Student: A tryptophan on one strand stands out at this site on a bacterial acetyltransferase, and a 64-residue minibinder lies across it.

The target: MYEFNHSHPSEVEKRESLIKEMFATVGENAWVEPPVYFSYGSNIHIGRNFYANFNLTIVDDYTVTIGDNVLIAPNVTLSVTGHPVHHELRKNGEMYSFPITIGNNVWIGSHVVINPGVTIGDNSVIGAGSVVIKDIPPNVVLLAFLAGLFAK

The starting binder: MDVFEKLEKEFLEKVEKGEFENIEDVFKFINSFREKNPSMKWGKQSFNILDKGMTKYVEYKAKQ

Predicted complex (target, then binder):
């Protein structure tokens, strides 16, 4: 992580090698724009053709699984740890960890936060600025038109 | 024409022509372009183009 985040932009082969070392598994044709931040890296599993823009943060105190052909915009957070948003997960206000699963062909917009225990179905687009607190079914396009709804 | 201009042109033209039936077709286009242009460095410039094209695709589908 430190070496990757402080590598020169011209050190393409070094960055490709470090990407394969930073995560538990990563498929072919992965690219990550530095900086990237994670707790361990060893709980992160990534498919083929992964692209993440800068400031990706993954709190991987538990399993994070990402499928094939996932595109992540800048400043996205995936956290398996935090306060539960589901009532059945809450235990006296304690912090705890639940896995995150992202399917295949998913586009995650800028400044999105994925909460613990969330599954994102295949072929989905998550609009910028979303805080995802529950599972997203496959084939969902979450639009960024909410600003228009408040403009009346 | 450089590879980024080609990506942008091809992506936006396909959106305008309605050639993407669903989001999976969008990803198939992106991945095919990547395979055909293996020397292209994916980074901020390519991502900005993809973001523009995805935004237009979403707008196109929202009007259906």
């Amino acid at each position: 992580m430190y070496e990757f985040n402080h590598s020169h932009p011209s050190e393409v082969e070094k960055r490709e090698s470090l990407i394969k070392e930073m995560f538990a598994t990563v498929g072919e044709n992965a690219w990550v724009e530095p900086p990237v931040y994670f707790s361990y890296g060893s709980n992160i599993h990534i498919g083929r053709n992964f692209y993440a823009n800068f400031n990706l943060t993954i709190v991987d105190d538990y399993t994070v699984t990402i499928g094939d052909n996932v595109l992540i915009a800048p400043n996205v957070t995936l956290s398996v740890t935090g306060h539960p948003v589901h009532h059945e997960l809450r235990k006296n206000g304690e912090m705890y960890s639940f896995p995150i699963t992202i399917g295949n062909n998913v586009w995650i917009g800028s400044h999105v936060v994925i909460n613990p225990g969330v599954t994102i179905g295949d072929n989905s687009v998550i609009g910028a600025g979303s805080v995802v607190i529950k599972d997203i079914p496959p084939n969902v396009v979450l639009l960024a038109f909410l600003a228009g709804l408040f403009a009346k | 024409m450089d590879v980024f201009e080609k990506l942008e042109k091809e992506f936006l033209e396909k959106v305008e022509k309605g050639e993407f039936e669903n989001i999976e077709d969008v990803f198939k286009f992106i991945n095919s372009f990547r395979e055909k242009n293996p020397s292209m460095k994916w980074g901020k410039q390519s991502f900005n183009i993809l973001d523009k094209g995805m935004t237009k695709y979403v707008e196109y589908k929202a009007k259906q």

Tutor: That is the target's Trp107, near the binder's helices 2 and 3. Every structure and binding effect here, however believable, is computed rather than measured.

Student: What does p.Ile23Val do in the binder's helix 2?

Tutor: It gives a better predicted binder and becomes the baseline. Valine keeps isoleucine's contacts with target Asn123 and Val125, so the smaller side chain may simply fit more comfortably.

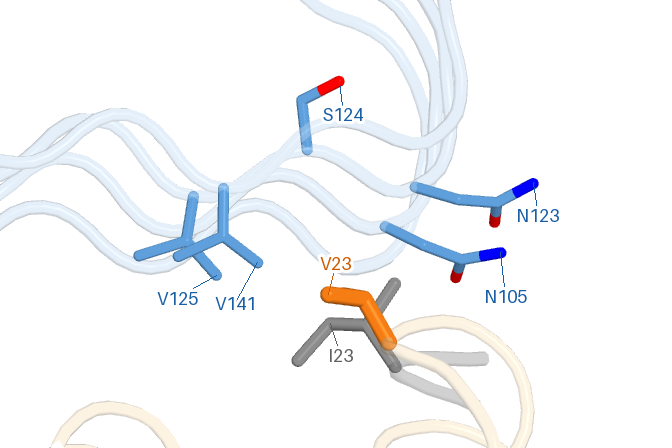
The site of p.Ile23Val beside Asn123 and Val125, with the old side chain gray, the new one orange and target residues blue. Throughout, dashed lines are the polar contacts of just the one model drawn; some don't hold up in repeat predictions, and the text doesn't count them.

Student: And p.Asp51Met, in helix 3?

Tutor: Predicted binding is about level, so the baseline stays. Methionine keeps aspartate's contact with target Trp107 and adds Ala73, but binder Arg34 loses its hydrogen bond to target Asn49, perhaps cancelling any gain.

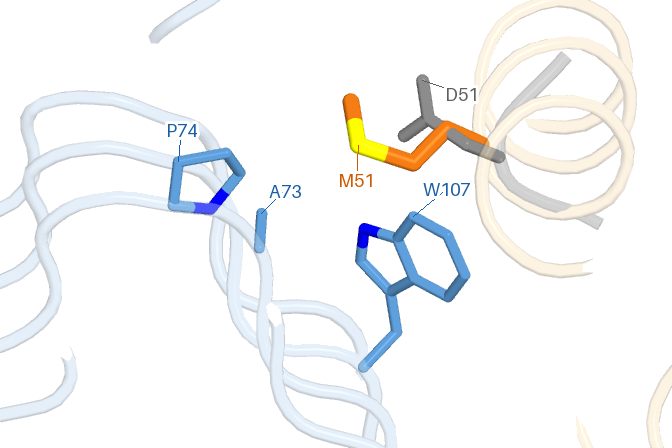
The substitution p.Asp51Met with target Ala73 and Trp107.

Student: What about p.Phe27Arg in helix 2, with p.Asp51Tyr?

Tutor: That design is far less likely to bind, by the model, and has no reliable placement. Phe27 rested on target Asn105 and Val106, where a charge may fit badly, but either substitution could be responsible.

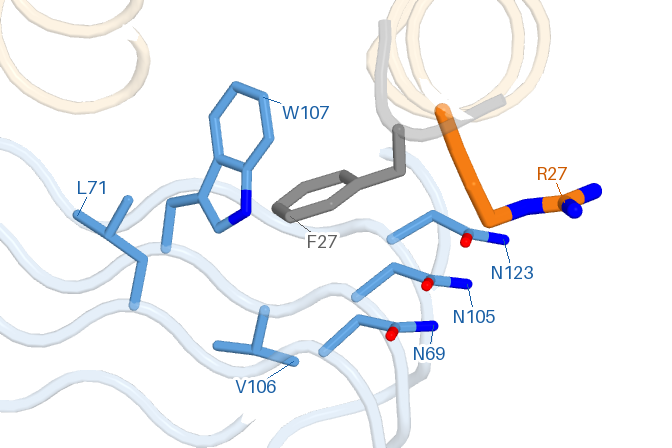
The substitution p.Phe27Arg with target Leu71, Asn105, Val106 and Trp107.

Student: How does p.Asn31Tyr fare in helix 2?

Tutor: It is about as likely to bind, by the model, and isn't kept. Asparagine grazed target Asn69; tyrosine lies against both Asn49 and Asn69, but binder Leu50 and Asp51 leave target Trp107, an apparent trade.

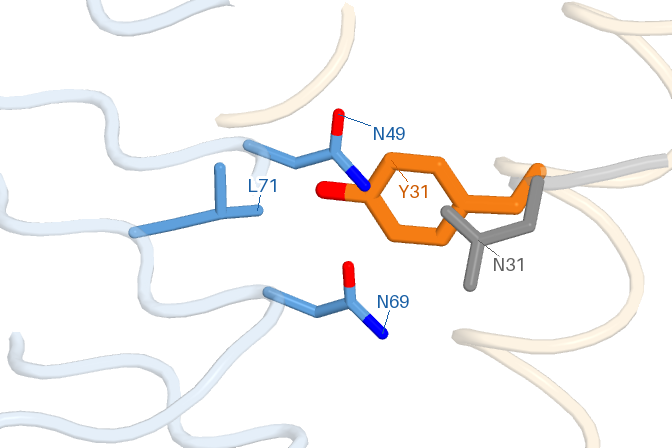
The substitution p.Asn31Tyr with target Asn49 and Asn69.

Student: Suppose p.Phe27Ile accompanies p.Asp51Met?

Tutor: The result is a much poorer predicted binder, with no dependable pose. Met51 alone was tolerated, which implicates Ile27: a branched side chain probably cannot replace the flat ring against target Asn105 and Val106.

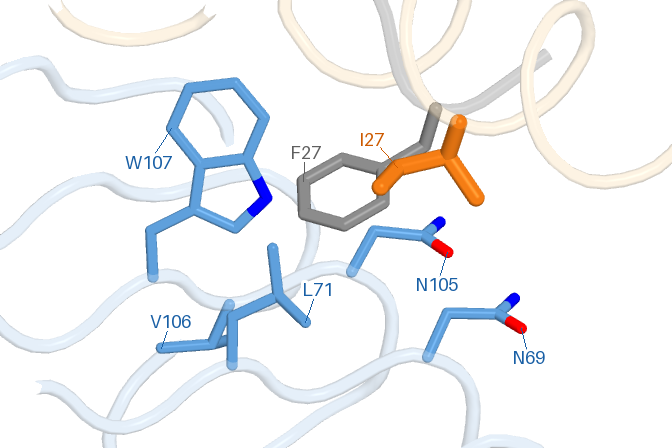
The substitution p.Phe27Ile with target Asn105, Val106 and Trp107.

Student: And p.Val23His with p.Trp42Arg, in the binder's loop?

Tutor: Binding is far less likely, by the model, which cannot settle on an arrangement. Val23 sat against target Asn123 and Val125, while Trp42 brushed Trp31. Both replacements are more polar, and their effects can't be separated.

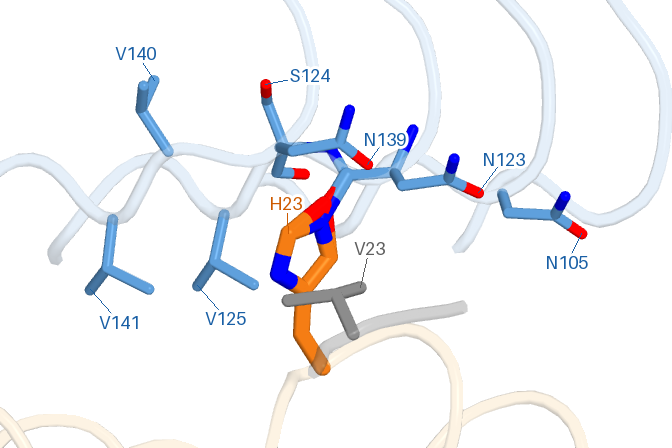
The substitution p.Val23His with target Asn123, Ser124 and Val125.

Student: What of p.Leu50Ile and p.Ala62Ile, both in helix 3?

Tutor: Together they make an equivalent predicted binder, and neither is kept. Position 50 gives up target Trp107 and only skims Leu71, while position 62 closes in on Leu143. Loss and gain may balance.

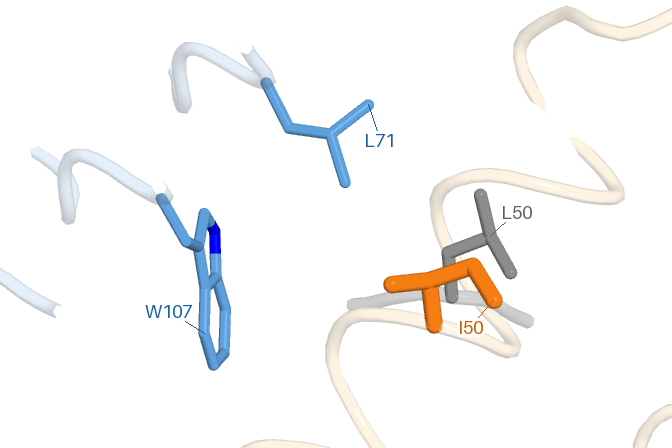
The substitution p.Leu50Ile with target Leu71 and Trp107.

Student: How about p.Phe27His with p.Arg34Asp, both in helix 2?

Tutor: They make a far poorer predicted binder that can't be placed with confidence. The pair removes both the phenyl ring on target Asn105 and Val106 and the arginine hydrogen-bonded to Asn49, so blame can't be assigned.

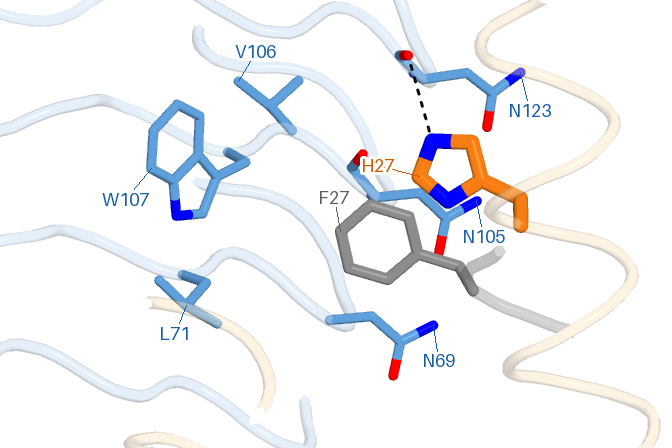
The substitution p.Phe27His with target Asn105, Val106 and Trp107.

Student: Does reversing a helix 2 charge with p.Glu24Lys matter?

Tutor: The design is less likely to bind, by the model. Lysine still touches target Asn123, but binder Val23 slides from Asn123 and Val125 toward Asn139 and Val141, possibly a worse fit.

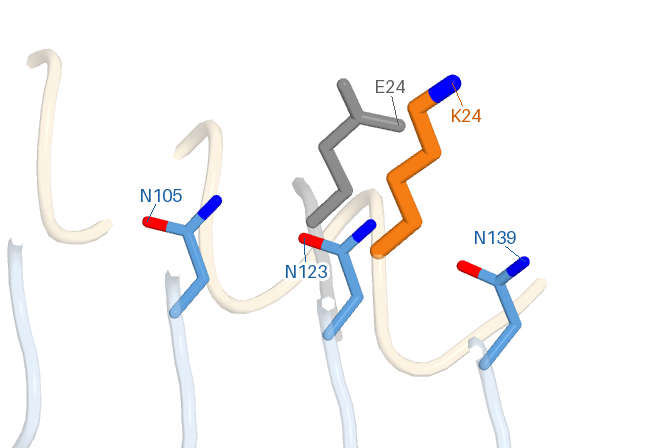
The substitution p.Glu24Lys with target Asn123 and Asn139.

Student: And p.Lys44Gln, in helix 3?

Tutor: This is a better predicted binder, and the new baseline. Lysine hardly reached target Glu33 and Tyr51. Glutamine nestles against Glu33, with a backbone hydrogen bond there and another bond to Asn53. Its amide can both donate and accept, which probably suits this polar patch.

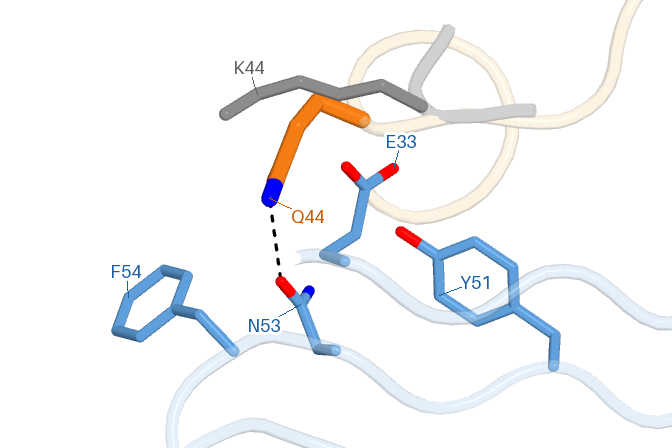
The substitution p.Lys44Gln with target Glu33, Tyr51 and Asn53.

Student: What happens with p.Ser46Lys and p.Ala62Leu in helix 3?

Tutor: The pair is more likely to bind, by the model, and both carry forward. Position 46 makes no lasting contact either way, whereas Leu62 reaches target Leu143, which alanine missed. Binder Asn31 also gains a hydrogen bond to target Asn105, and Trp42 one to the Asn29 backbone. The leucine contact plausibly helps, but neither substitution is isolated.

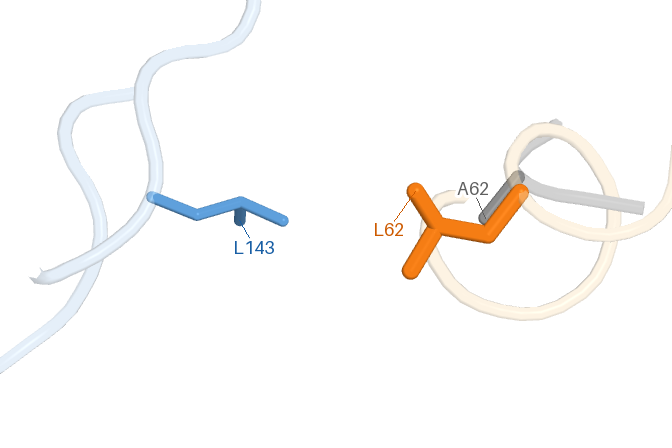
The substitution p.Ala62Leu with target Leu143.

Student: What does p.Phe27Leu do alone?

Tutor: It yields a much poorer predicted binder. Phenylalanine spanned target Leu71, Asn105, Val106 and Trp107; leucine ends up on Asn123 and Val125 as the binder shifts. Hydrophobicity seems insufficient without the ring's shape.

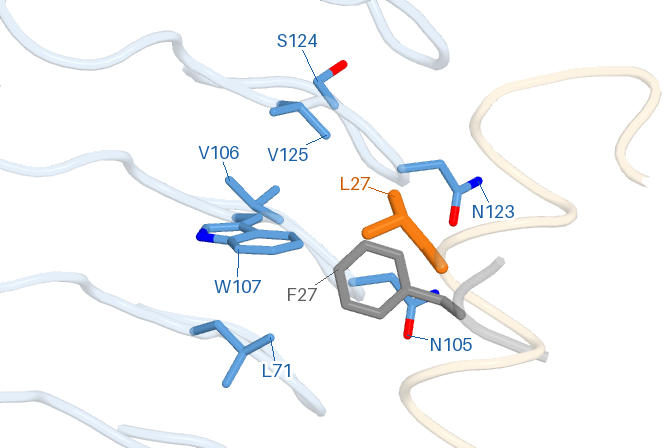
The substitution p.Phe27Leu with target Trp107, Asn123 and Val125.

Student: And p.Arg34Ala?

Tutor: By the model, binding is less likely. Arginine lay against target Asn49 and hydrogen-bonded to it; alanine, presumably too short, holds no contact.

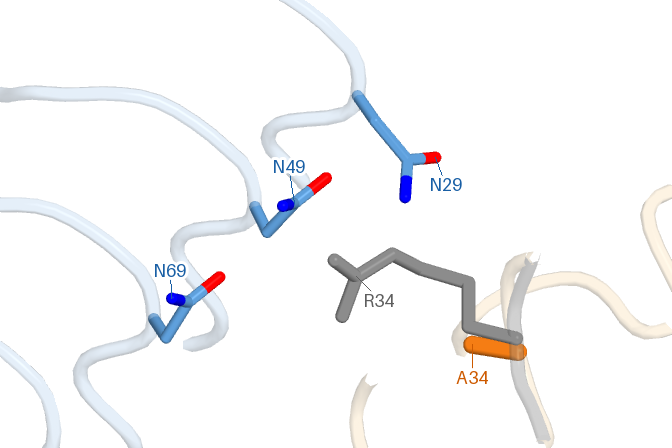
The substitution p.Arg34Ala with target Asn49.

Student: How does p.Val23Ser compare?

Tutor: It is a poorer predicted binder. Serine hydrogen-bonds to the backbone of target Asn105 and Asn123, but loses valine's contacts with Ser124 and Val125, and binder Phe27 leaves target Trp107. The new bonds apparently don't repay the lost packing.

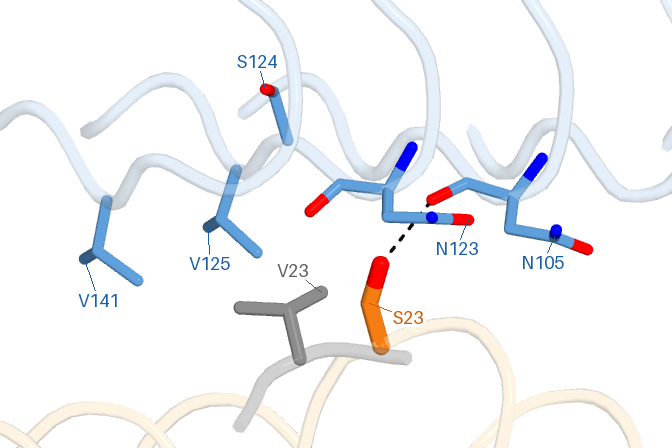
The substitution p.Val23Ser with target Asn105, Asn123 and Val125.

Student: What about p.Leu50Ile by itself?

Tutor: On this baseline it is less likely to bind, by the model. Leucine pressed on target Trp107, while isoleucine just grazes it and Leu71. Branching nearer the backbone may spoil the reach.

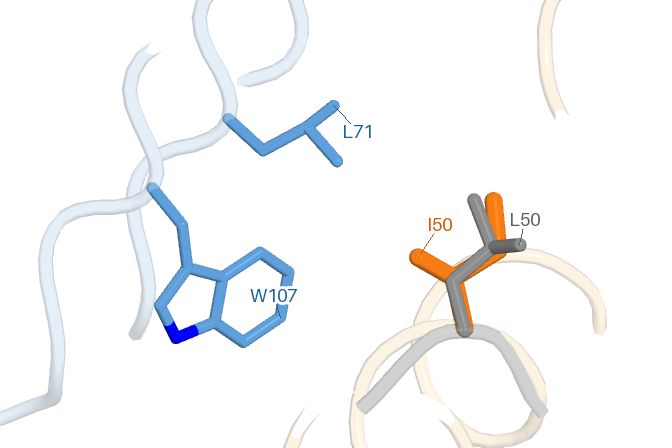
The substitution p.Leu50Ile with target Leu71 and Trp107.

Student: And p.Arg34Val?

Tutor: That makes a far poorer predicted binder. Like alanine, valine loses target Asn49, and binder Asn31 and Gln44 also lose packing against target Asn69 and Glu33. Valine's weak preference for helices might add to the cost.

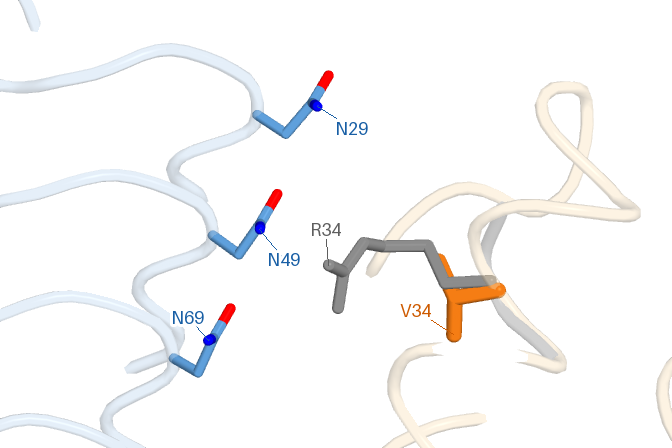
The substitution p.Arg34Val with target Asn49 and Asn69.

Student: What if p.Glu24Lys joins p.Phe47Leu in helix 3?

Tutor: The combination is much less likely to bind, by the model. The binder moves: position 24 swaps target Asn123 for Asn105, and position 47 keeps Tyr51 but trades Ala73 and Trp107 for Trp31, Glu33 and Asn53. Lys24 was already unfavorable on an earlier baseline, so the lost ring's share is uncertain.

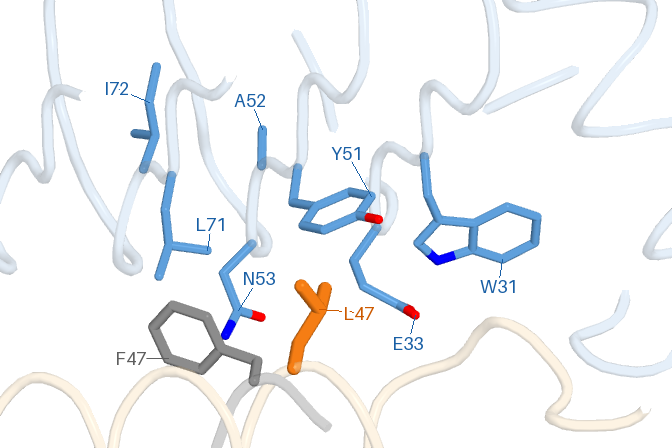
The substitution p.Phe47Leu with target Trp31, Glu33, Tyr51 and Asn53.

Student: How does p.Trp42Leu fare?

Tutor: It is a far poorer predicted binder. Tryptophan covered target Asn29, Trp31, Tyr51 and Leu71 and hydrogen-bonded to the Asn29 backbone. Leucine retains only Trp31, probably because it lacks the indole's breadth and donor group.

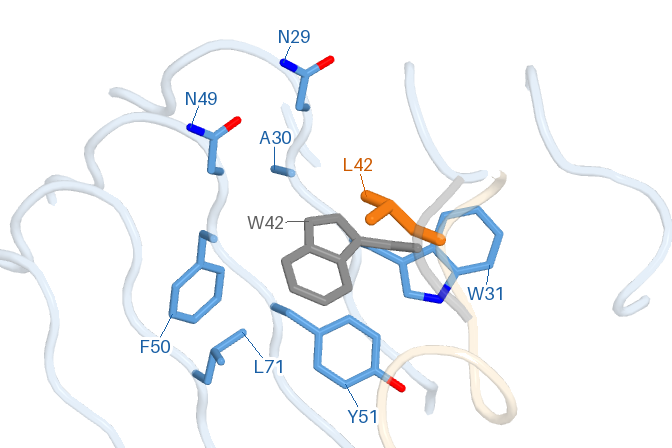
The substitution p.Trp42Leu with target Asn29, Trp31, Tyr51 and Leu71.

Student: And p.Phe27His with p.Arg34Glu?

Tutor: The design is less likely to bind, by the model. Histidine touches target Asn105 and bonds to its backbone, but abandons Leu71, Val106 and Trp107. Glutamate keeps a hydrogen bond to Asn49 without arginine's packing. Either loss could matter.

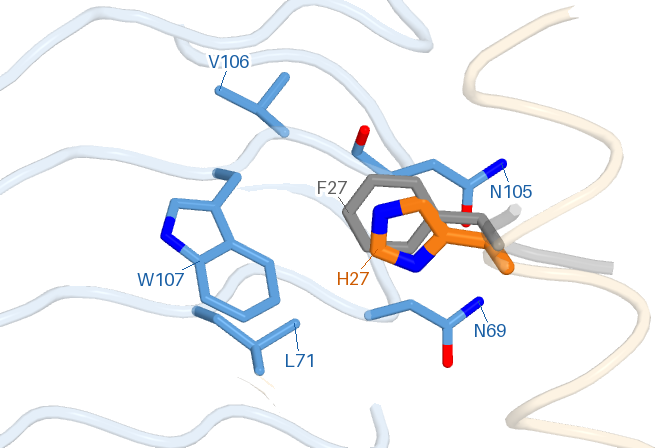
The substitution p.Phe27His with target Leu71, Asn105, Val106 and Trp107.

Student: Which design comes out best?

Tutor: The one carrying p.Ile23Val, p.Lys44Gln, p.Ser46Lys and p.Ala62Leu. It is a far better predicted binder than the start, with a confidently modelled interface.

Its sequence: MDVFEKLEKEFLEKVEKGEFENVEDVFKFINSFREKNPSMKWGQQKFNILDKGMTKYVEYKLKQ

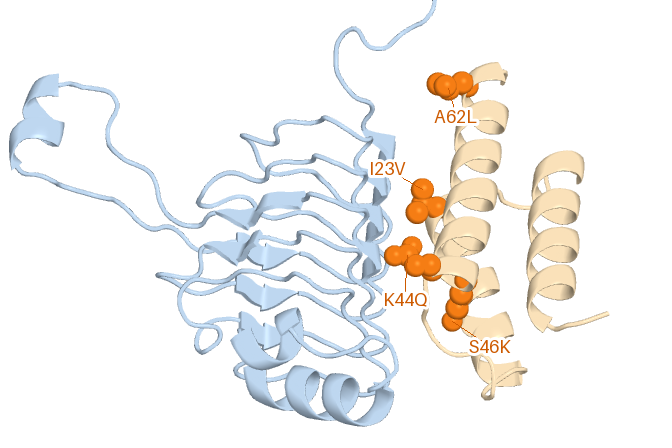
The final complex, with the target pale blue, the binder pale orange and the side chains that differ from the start as orange spheres.

Student: So what does this target want from a binder?

Tutor: The predictions favor broad aromatic side chains at binder positions 27 and 42: phenylalanine against target Leu71 and Asn105 through Trp107, and tryptophan across Asn29, Trp31 and Tyr51. Binder Phe47, Leu50, Asp51 and Met54 also gather around target Trp107. Compact Val23 suits target Val125, and Leu62 joins Val58 against target Leu143, though its own benefit is unproven.

At the polar patches they favor hydrogen bonders with enough reach: binder Arg34 to target Asn49, and Gln44 to Glu33 and Asn53. They disfavor leucine at binder positions 27 or 42, serine at 23, lysine at 24, short nonpolar residues at 34 and isoleucine at 50, along with new contacts that come at the expense of packing on the target's Trp107.